The starting design was a 64-residue minibinder with two helices joined by an acidic loop. It lay along a largely hydrophobic, tryptophan-rich surface of its target, a polyketide cyclase from Roseobacteraceae.

Target sequence: MRHPLSQACHAGKPHGQGARQFARFQGVPHQCRLQVRERVVKRTLTFRHVYPVDPDRLFELVTDLDTLEAVTKPWMRFDHLPSGPVREGQVIDVDMSLFGLFPARPYKIVVTKCAGSQHVMTSDETGMGSHLVHMLEVHPSGEGSAELVDRIEVEAGWAAPLVAMWLWLTHRWRHHVRLRLLRRLAEQPE

Starting binder sequence: EEESFFERFIRLAKKLIKEVKKFVDDDDDDGGELASFARAHLPPFLILMYFFFLLKEKEEKKKK

Here is the predicted structure of the unmutated complex.
């Protein structure tokens, strides 16, 4: 003896005798309040730049903390920045000064993923009133070339437009500086 | 005795502009792309940064 539709019977339990039908309607809109107030705009910026080096070399370049400081000058200065390549799970607590002009302020970078074989690095950055989730990918782009893709999610409240302009400025600057670095390495004297 | 925020910003912004010029002047044959980028975008961005940090500094003082 079988009841193949017992699932319907199971769901048909009108136990929903919402015994509290009257009290609950007055609204305890906690979920709505949390949803509205805490979900202020996230902006996503994407930058794509091609370099005349293979993907492995490019990934090494962009994931080395020594290079990070070099390509952000003079826009940012880091105090207490570790050296060398990043690693997954690394927590980088630095003091960052914009332009070298303002007092250095705490800035935290957490490398949440670093997969060299896939040429992917993801980090969380917090400081200066903003939270950035940065995904970096390197892809082949023809013979002897590679494409760097930076995807950045920005959470900065009313300052988000300014942070976006800052990111636009600095990432275009980094591209030109990296090209100059690669050109000079190719021209090294004997 | 104490330098105002505006005076400090201007003095340090002049230092930044000088450092950017040095960094750009070190550029070889790429036609001054860094120089063109800096000339077009640095001045208006510095003005916006001034007001942003000025407002942020005043906000922090109010919280105290």
């Amino acid at each position: 003896m079988r009841h193949p539709l017992s699932q319907a019977c199971h769901a048909g339990k009108p136990h929903g005798q919402g015994a509290r039908q009257f009290a609950r309607f007055q609204g305890v809109p906690h979920q709505c309040r949390l949803q509205v107030r805490e979900r202020v705009v996230k902006r996503t910026l994407t930058f794509r730049h091609v370099y005349p080096v293979d993907p492995d070399r490019l990934f090494e370049l962009v994931t080395d903390l020594d290079t990070l400081e070099a390509v952000t000058k003079p826009w940012m200065r880091f105090d207490h920045l570790p050296s060398g390549p990043v690693r997954e799970g690394q927590v980088i607590d630095v003091d960052m000064s914009l332009f070298g002009l303002f007092p250095a302020r705490p800035y935290k970078i957490v490398v949440t993923k670093c997969a060299g074989s896939q040429h992917v690095m993801t980090s969380d950055e917090t400081g200066m009133g903003s939270h950035l989730v940065h995904m970096l990918e390197v892809h082949p782009s023809g013979e002897g070339s590679a494409e760097l893709v930076d995807r950045i999610e920005v959470e900065a409240g009313w300052a988000a437009p300014l942070v976006a302009m800052w990111l636009w400025l600095t990432h275009r600057w980094r591209h030109h500086v990296r090209l100059r670095l690669l050109r000079r390495l190719a021209e090294q004297p004997e | 005795e104490e330098e105002s925020f505006f005076e400090r910003f201007i003095r340090l912004a002049k230092k930044l502009i000088k450092e950017v010029k040095k960094f750009v002047d070190d550029d070889d044959d790429d036609g001054g792309e860094l120089a063109s980028f800096a000339r077009a975008h640095l001045p208006p961005f510095l003005i916006l940064m001034y007001f942003f940090f000025l407002l942020k500094e005043k906000e922090e003082k109010k919280k105290k």

All structures and effects on binding were computed, and none was tested experimentally. Below, positions up to 64 belong to the binder and higher numbers to the target.

The binder's first helix ran from target Phe102 to Trp173 and Arg180. On its second helix, Phe37 met target Trp168, Leu169, Arg172 and Trp173, while Phe45 and Met49 lay against Phe99. Acidic side chains paired with target Arg105, Arg183 and Arg184. This design was the first baseline, and each variant was made from and compared with the best design so far.

Mutating glutamate 33 to arginine and methionine 49 to glutamine had a negative predicted effect. Glu33 had only grazed target His176, whereas Met49 had rested on Phe99 and Leu162. A polar amide may have suited that hydrophobic patch poorly, but the variant could not be placed reliably and neither mutation was isolated.

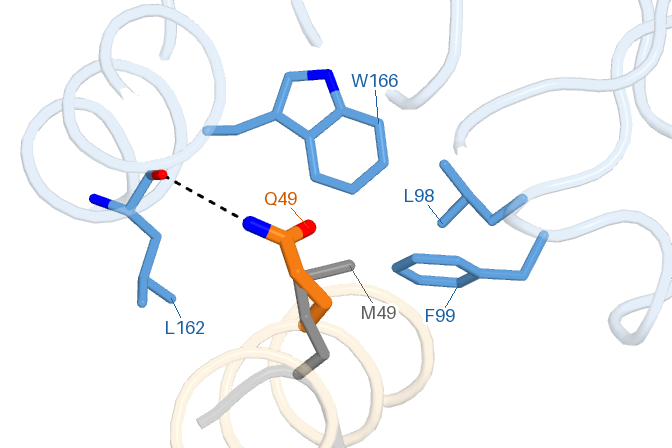
Methionine 49 to glutamine beside target Leu98, Phe99, Leu162 and Trp166, with the old side chain gray, the new one orange and target residues blue. Dashes in these pictures mark polar contacts in a single prediction; the text goes by what most predictions agree on, which may be fewer bonds.

A variant combining phenylalanine 5 to tyrosine, phenylalanine 37 to glycine and phenylalanine 45 to leucine scored below the baseline. Its pose was uncertain. The three rings had covered target Phe102, the Trp173 region and the Trp166 region, respectively. Lost packing was a plausible cause, as was glycine's tendency to weaken helices.

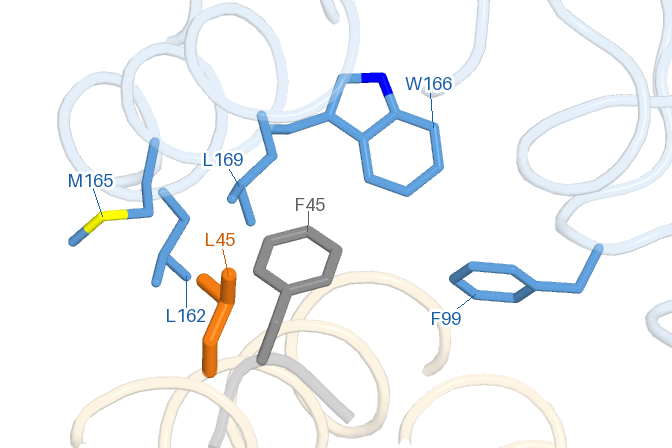
Phenylalanine 45 to leucine, with target Phe99, Met165, Trp166 and Leu169.

Together, phenylalanine 5 to methionine and phenylalanine 45 to lysine were predicted to destabilize the complex. No dependable pose emerged. Phe45 had sat among target Phe99, Met165, Trp166 and Leu169, where burying a charge would probably be costly, although losing the ring against Phe102 may also have mattered.

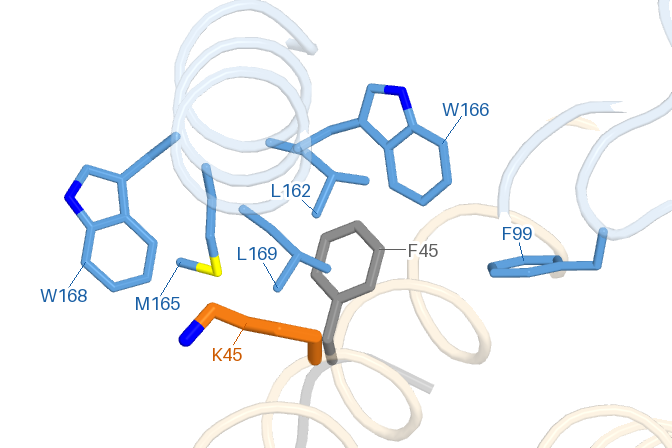
Phenylalanine 45 to lysine, with target Phe99, Met165, Trp166 and Leu169.

For valine 20 to lysine with phenylalanine 23 to tyrosine, the predicted effect was negative. Both original residues had touched target Trp173, with Val20 also meeting Pro74. Added polarity may have disturbed this cluster, but the model left the new arrangement unresolved.

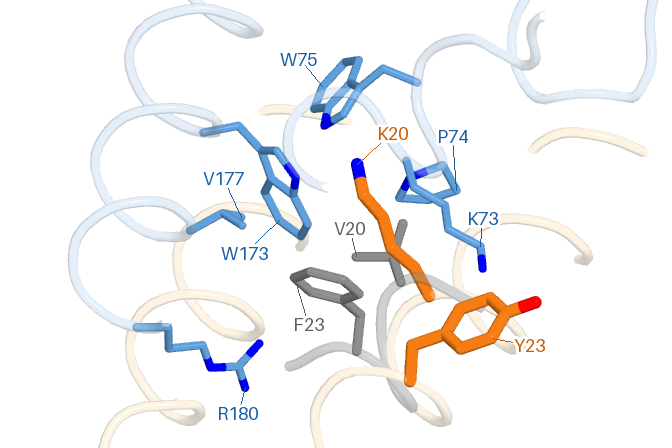
Valine 20 to lysine and phenylalanine 23 to tyrosine, with target Pro74, Trp173, Val177 and Arg180.

Leucine 46 to aspartate scored below the baseline. Leu46 had made no consistent target contact and the variant's placement was doubtful, so contacts did not explain the result. Aspartate may have weakened the helix or the binder's own packing.

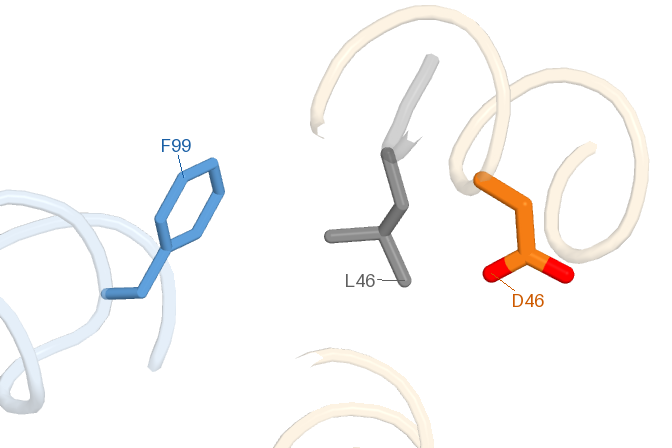
Leucine 46 to aspartate, with target Phe99.

Methionine 49 to leucine was predicted to stabilize the complex greatly, and this variant became the baseline. Leu49 kept the contact with target Phe99 and exchanged Leu162 for Phe102. Elsewhere, binder Phe45 gained target Thr170 and binder Phe52 gained Phe102. The branched side chain may have helped the second helix settle against these aromatic residues.

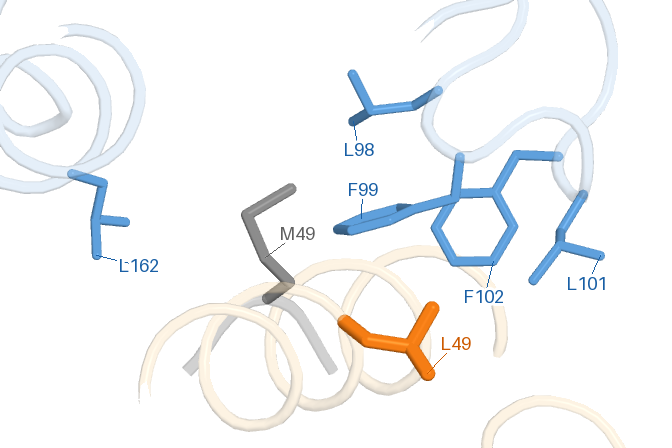
Methionine 49 to leucine, with target Phe99, Phe102 and Leu162.

Combining aspartate 26 to glutamate, phenylalanine 37 to tyrosine and leucine 48 to glutamine had a strongly negative predicted effect. Asp26 had formed a salt bridge and a backbone hydrogen bond with target Arg184. Phe37 had lain against Arg172, Trp173 and His176, and Leu48 against Leu162, Met165 and Trp166. Without a trustworthy pose, the loss could not be traced to one site.

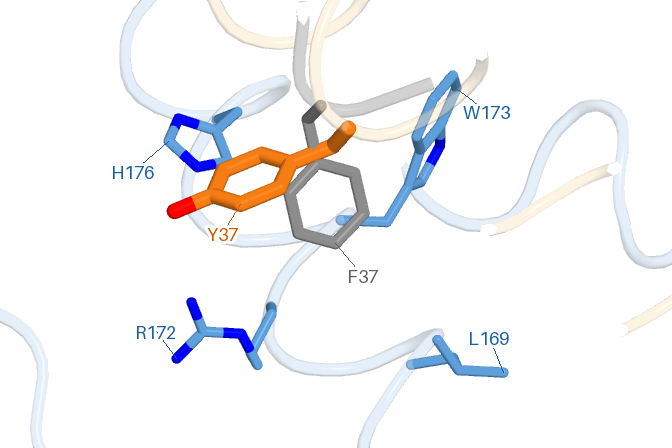
Phenylalanine 37 to tyrosine, superimposed on the earlier design's pose, with target Leu169, Arg172, Trp173 and His176.

With phenylalanine 37 to tyrosine and proline 44 to leucine, the variant scored above the baseline, and both mutations were carried forward. Tyr37 kept the ring's contacts and added a hydrogen bond to the backbone of target Leu169. Leu44 touched Leu169 as proline had, but probably favored a more regular helix. Either change could have outweighed the loss of a salt bridge between binder Asp30 and target Arg183.

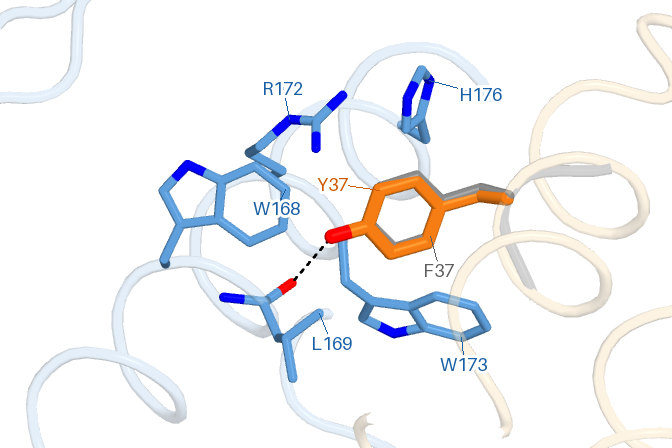
Phenylalanine 37 to tyrosine, with target Leu169, Arg172, Trp173 and His176.

Glutamate 33 to lysine, phenylalanine 45 to leucine and glutamate 59 to tyrosine were jointly predicted to destabilize the complex severely. Phe45 had engaged target Trp75, Leu169 and Thr170, and Glu59 had paired with Arg105. Afterward, none of the three positions held a lasting target contact, so both lost packing and lost charge pairing may have contributed.

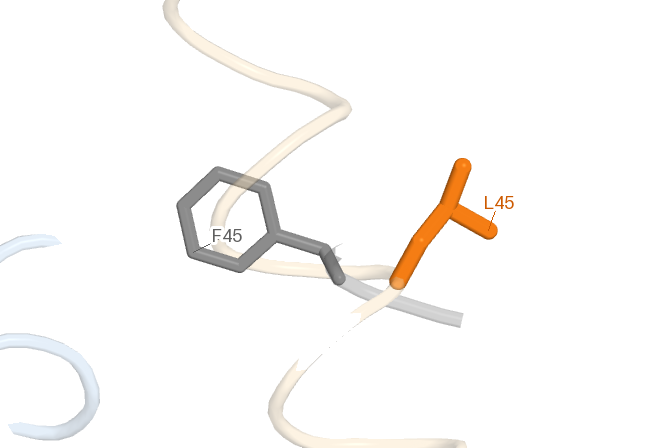
Phenylalanine 45 to leucine, with the old binder superimposed on the new pose.

Lysine 56 to tyrosine scored about level with the baseline and was not kept. The ring retained target Phe102 and Pro103 and also reached Arg105, while binder Leu48 and Phe52 gained Leu162. These additions may have been offset as binder Phe45 lost Thr170 and binder Lys63 approached the like-charged Arg105.

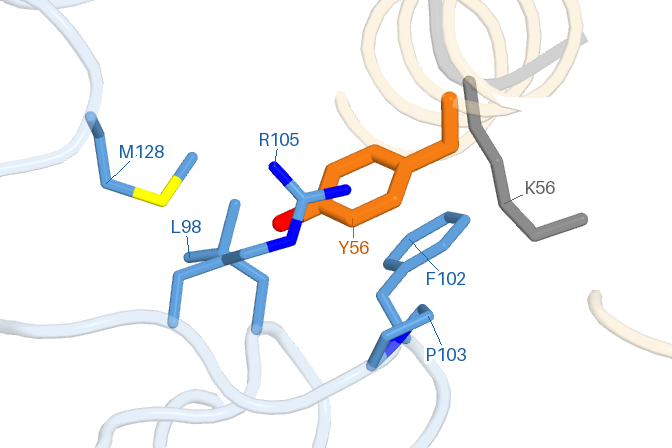
Lysine 56 to tyrosine, with target Phe102, Pro103 and Arg105.

The predicted effect of leucine 48 to glutamine was neutral, and the baseline stood. Glutamine still lay against target Met165 and Trp166 and formed a hydrogen bond to the Leu162 backbone, which perhaps compensated for placing an amide on a hydrophobic surface.

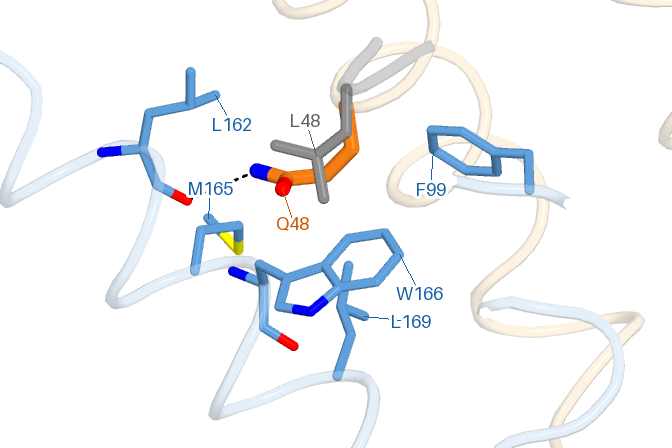
Leucine 48 to glutamine, with target Leu162, Met165 and Trp166.

Phenylalanine 23 to valine with phenylalanine 45 to valine left predicted stability essentially unchanged, and neither was retained. Val23 kept target Lys73, Pro74 and Trp173 and made a backbone hydrogen bond to Arg180, but lost Val177. Val45 kept Trp75 and Leu169 but lost Thr170. New packing nearby, including binder Leu44 against target Trp168, may have made up for the smaller side chains.

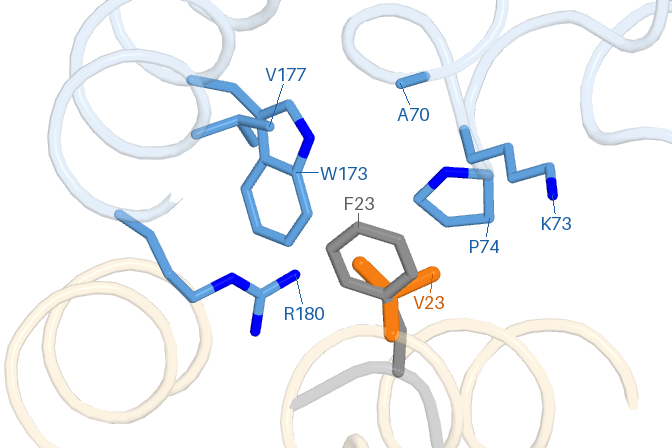
Phenylalanine 23 to valine, with target Lys73, Pro74, Trp173, Val177 and Arg180.

Leucine 49 to methionine, phenylalanine 51 to isoleucine and lysine 56 to tyrosine together had a positive predicted effect, and all three entered the baseline. The restored Met49 kept leucine's partners, target Phe99 and Phe102, so those contacts did not require leucine. Ile51 stayed on Leu162, and Tyr56 met Pro103 and Arg105. Binder Phe52 moved from Phe102 to Phe99 and Trp166, and binder Asp26 regained its salt bridge with Arg184. Because Tyr56 alone had been neutral, the gain probably depended on the other mutations or on the combination.

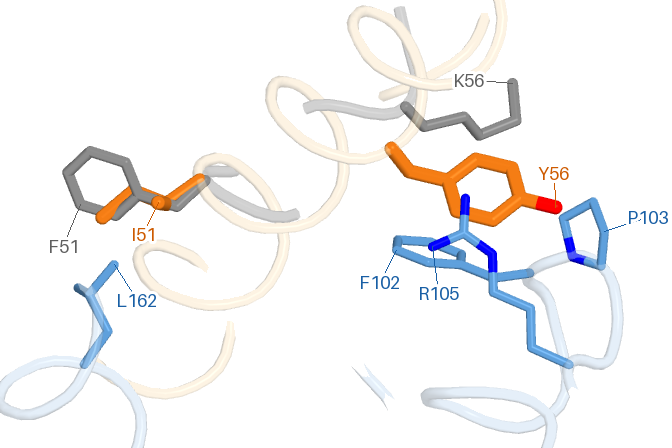
Lysine 56 to tyrosine and phenylalanine 51 to isoleucine, with target Phe102, Pro103, Arg105 and Leu162.

Tyrosine 37 to arginine scored far below the baseline. The hydrogen bond to target Leu169 and the packing against Arg172, Trp173 and His176 disappeared, and the binder adopted a different pose. This suggested that the ring was an anchor that a flexible, positive side chain beside Arg172 could not replace.

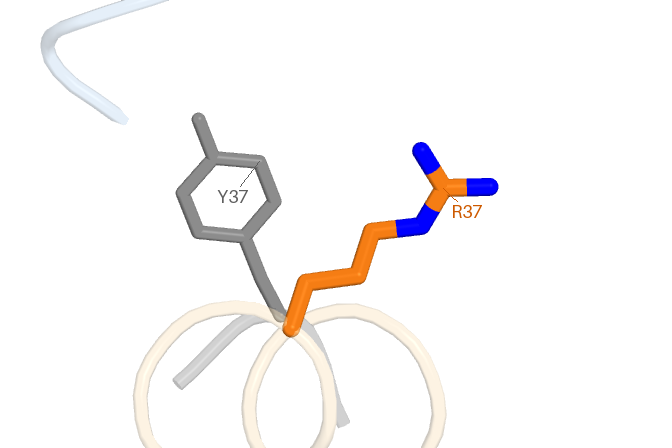
Tyrosine 37 to arginine, with the old binder superimposed on the new pose.

Changing glutamate 33 to proline had no appreciable predicted effect and was not adopted. Both residues merely brushed target His176, and proline was probably tolerated because the position lay near the start of the helix.

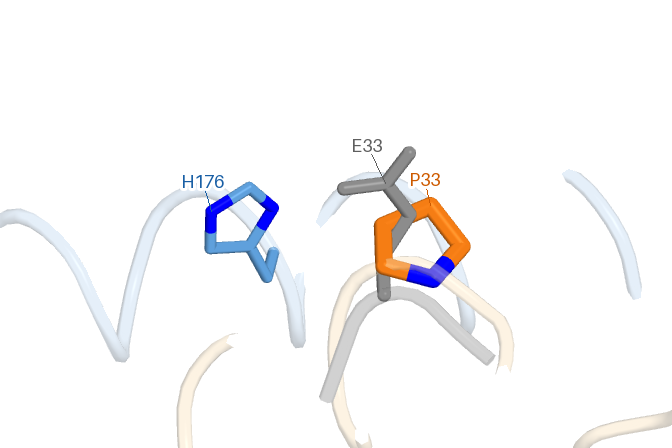
Glutamate 33 to proline, with target His176.

Leucine 48 to glutamine, repeated on the newer baseline, scored about the same as that baseline and was set aside. Gln48 preserved the packing and formed hydrogen bonds to the backbones of target Leu162 and Trp166. Binder Phe52 gained Met128 and Leu162 while binder Phe45 lost Thr170, apparently an even exchange.

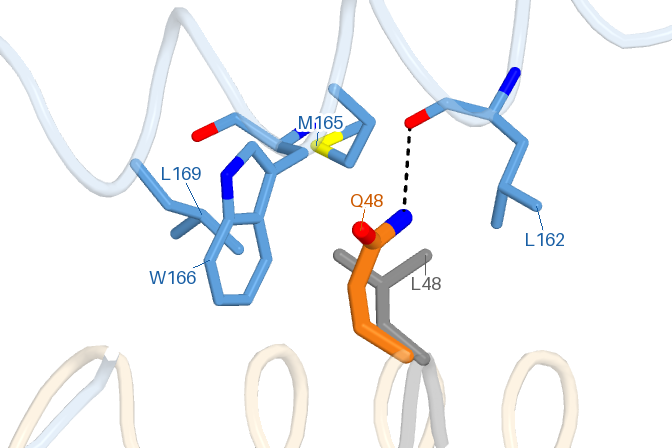
Leucine 48 to glutamine, with target Leu162, Met165, Trp166 and Leu169.

Pairing histidine 41 to serine with leucine 48 to glutamine was predicted neither to stabilize nor to destabilize the complex, and the baseline was retained. His41 had covered target Trp168 and Leu169, whereas serine scarcely reached Leu169. Gln48 bonded to the Trp166 backbone and binder Ala38 gained Trp173. The histidine thus seemed dispensable in this setting.

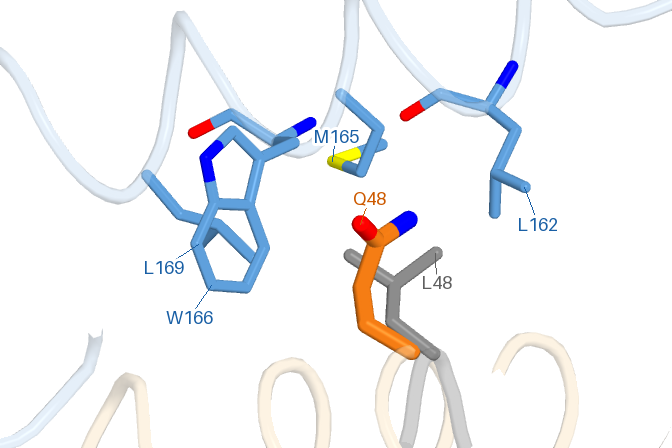
Leucine 48 to glutamine, beside target Leu162, Met165, Trp166 and Leu169.

The best design overall scored far above the starting design and had a confidently predicted interface. It carried Tyr37, Leu44, Ile51 and Tyr56, with position 49 returned to methionine.

Final binder sequence: EEESFFERFIRLAKKLIKEVKKFVDDDDDDGGELASYARAHLPLFLILMYIFFLLYEKEEKKKK

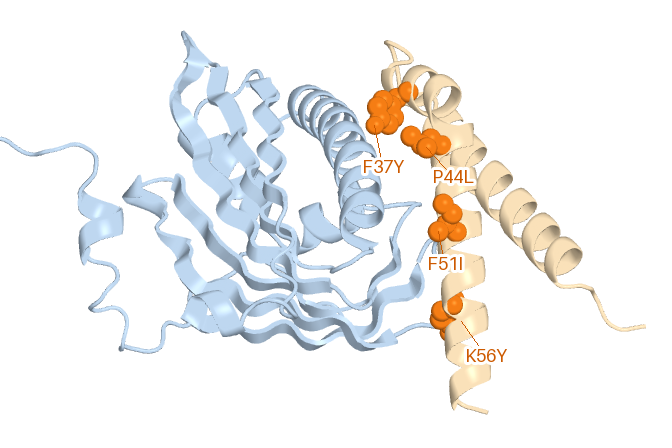
The whole final complex, with the target pale blue, the binder pale orange and side chains that differ from the start as orange spheres.

The predictions favored a long hydrophobic binder face with acidic residues at both ends. The clearest preference was an aromatic ring at position 37, against target Arg172, Trp173 and His176, where tyrosine also bonded to the Leu169 backbone. Leucine or methionine at 49 suited target Phe99 and Phe102. Nonpolar residues at 23 and 45 covered the regions around Pro74 and Trp75, with valine tolerated at both, although both variants containing Leu45 fared worse. Leu44, Ile51 and Tyr56 were favored as parts of combinations. Binder Asp26 and Asp28 paired with target Arg184, and Glu59 and Glu60 with Arg105. Positions 33, 41 and 48 tolerated proline, serine and glutamine, respectively, without predicted benefit. The models argued against arginine at 37 and aspartate at 46 and, less certainly because other mutations accompanied them, against glycine at 37, lysine at 20 or 45, glutamine at 49, glutamate at 26 and a positive charge at 33.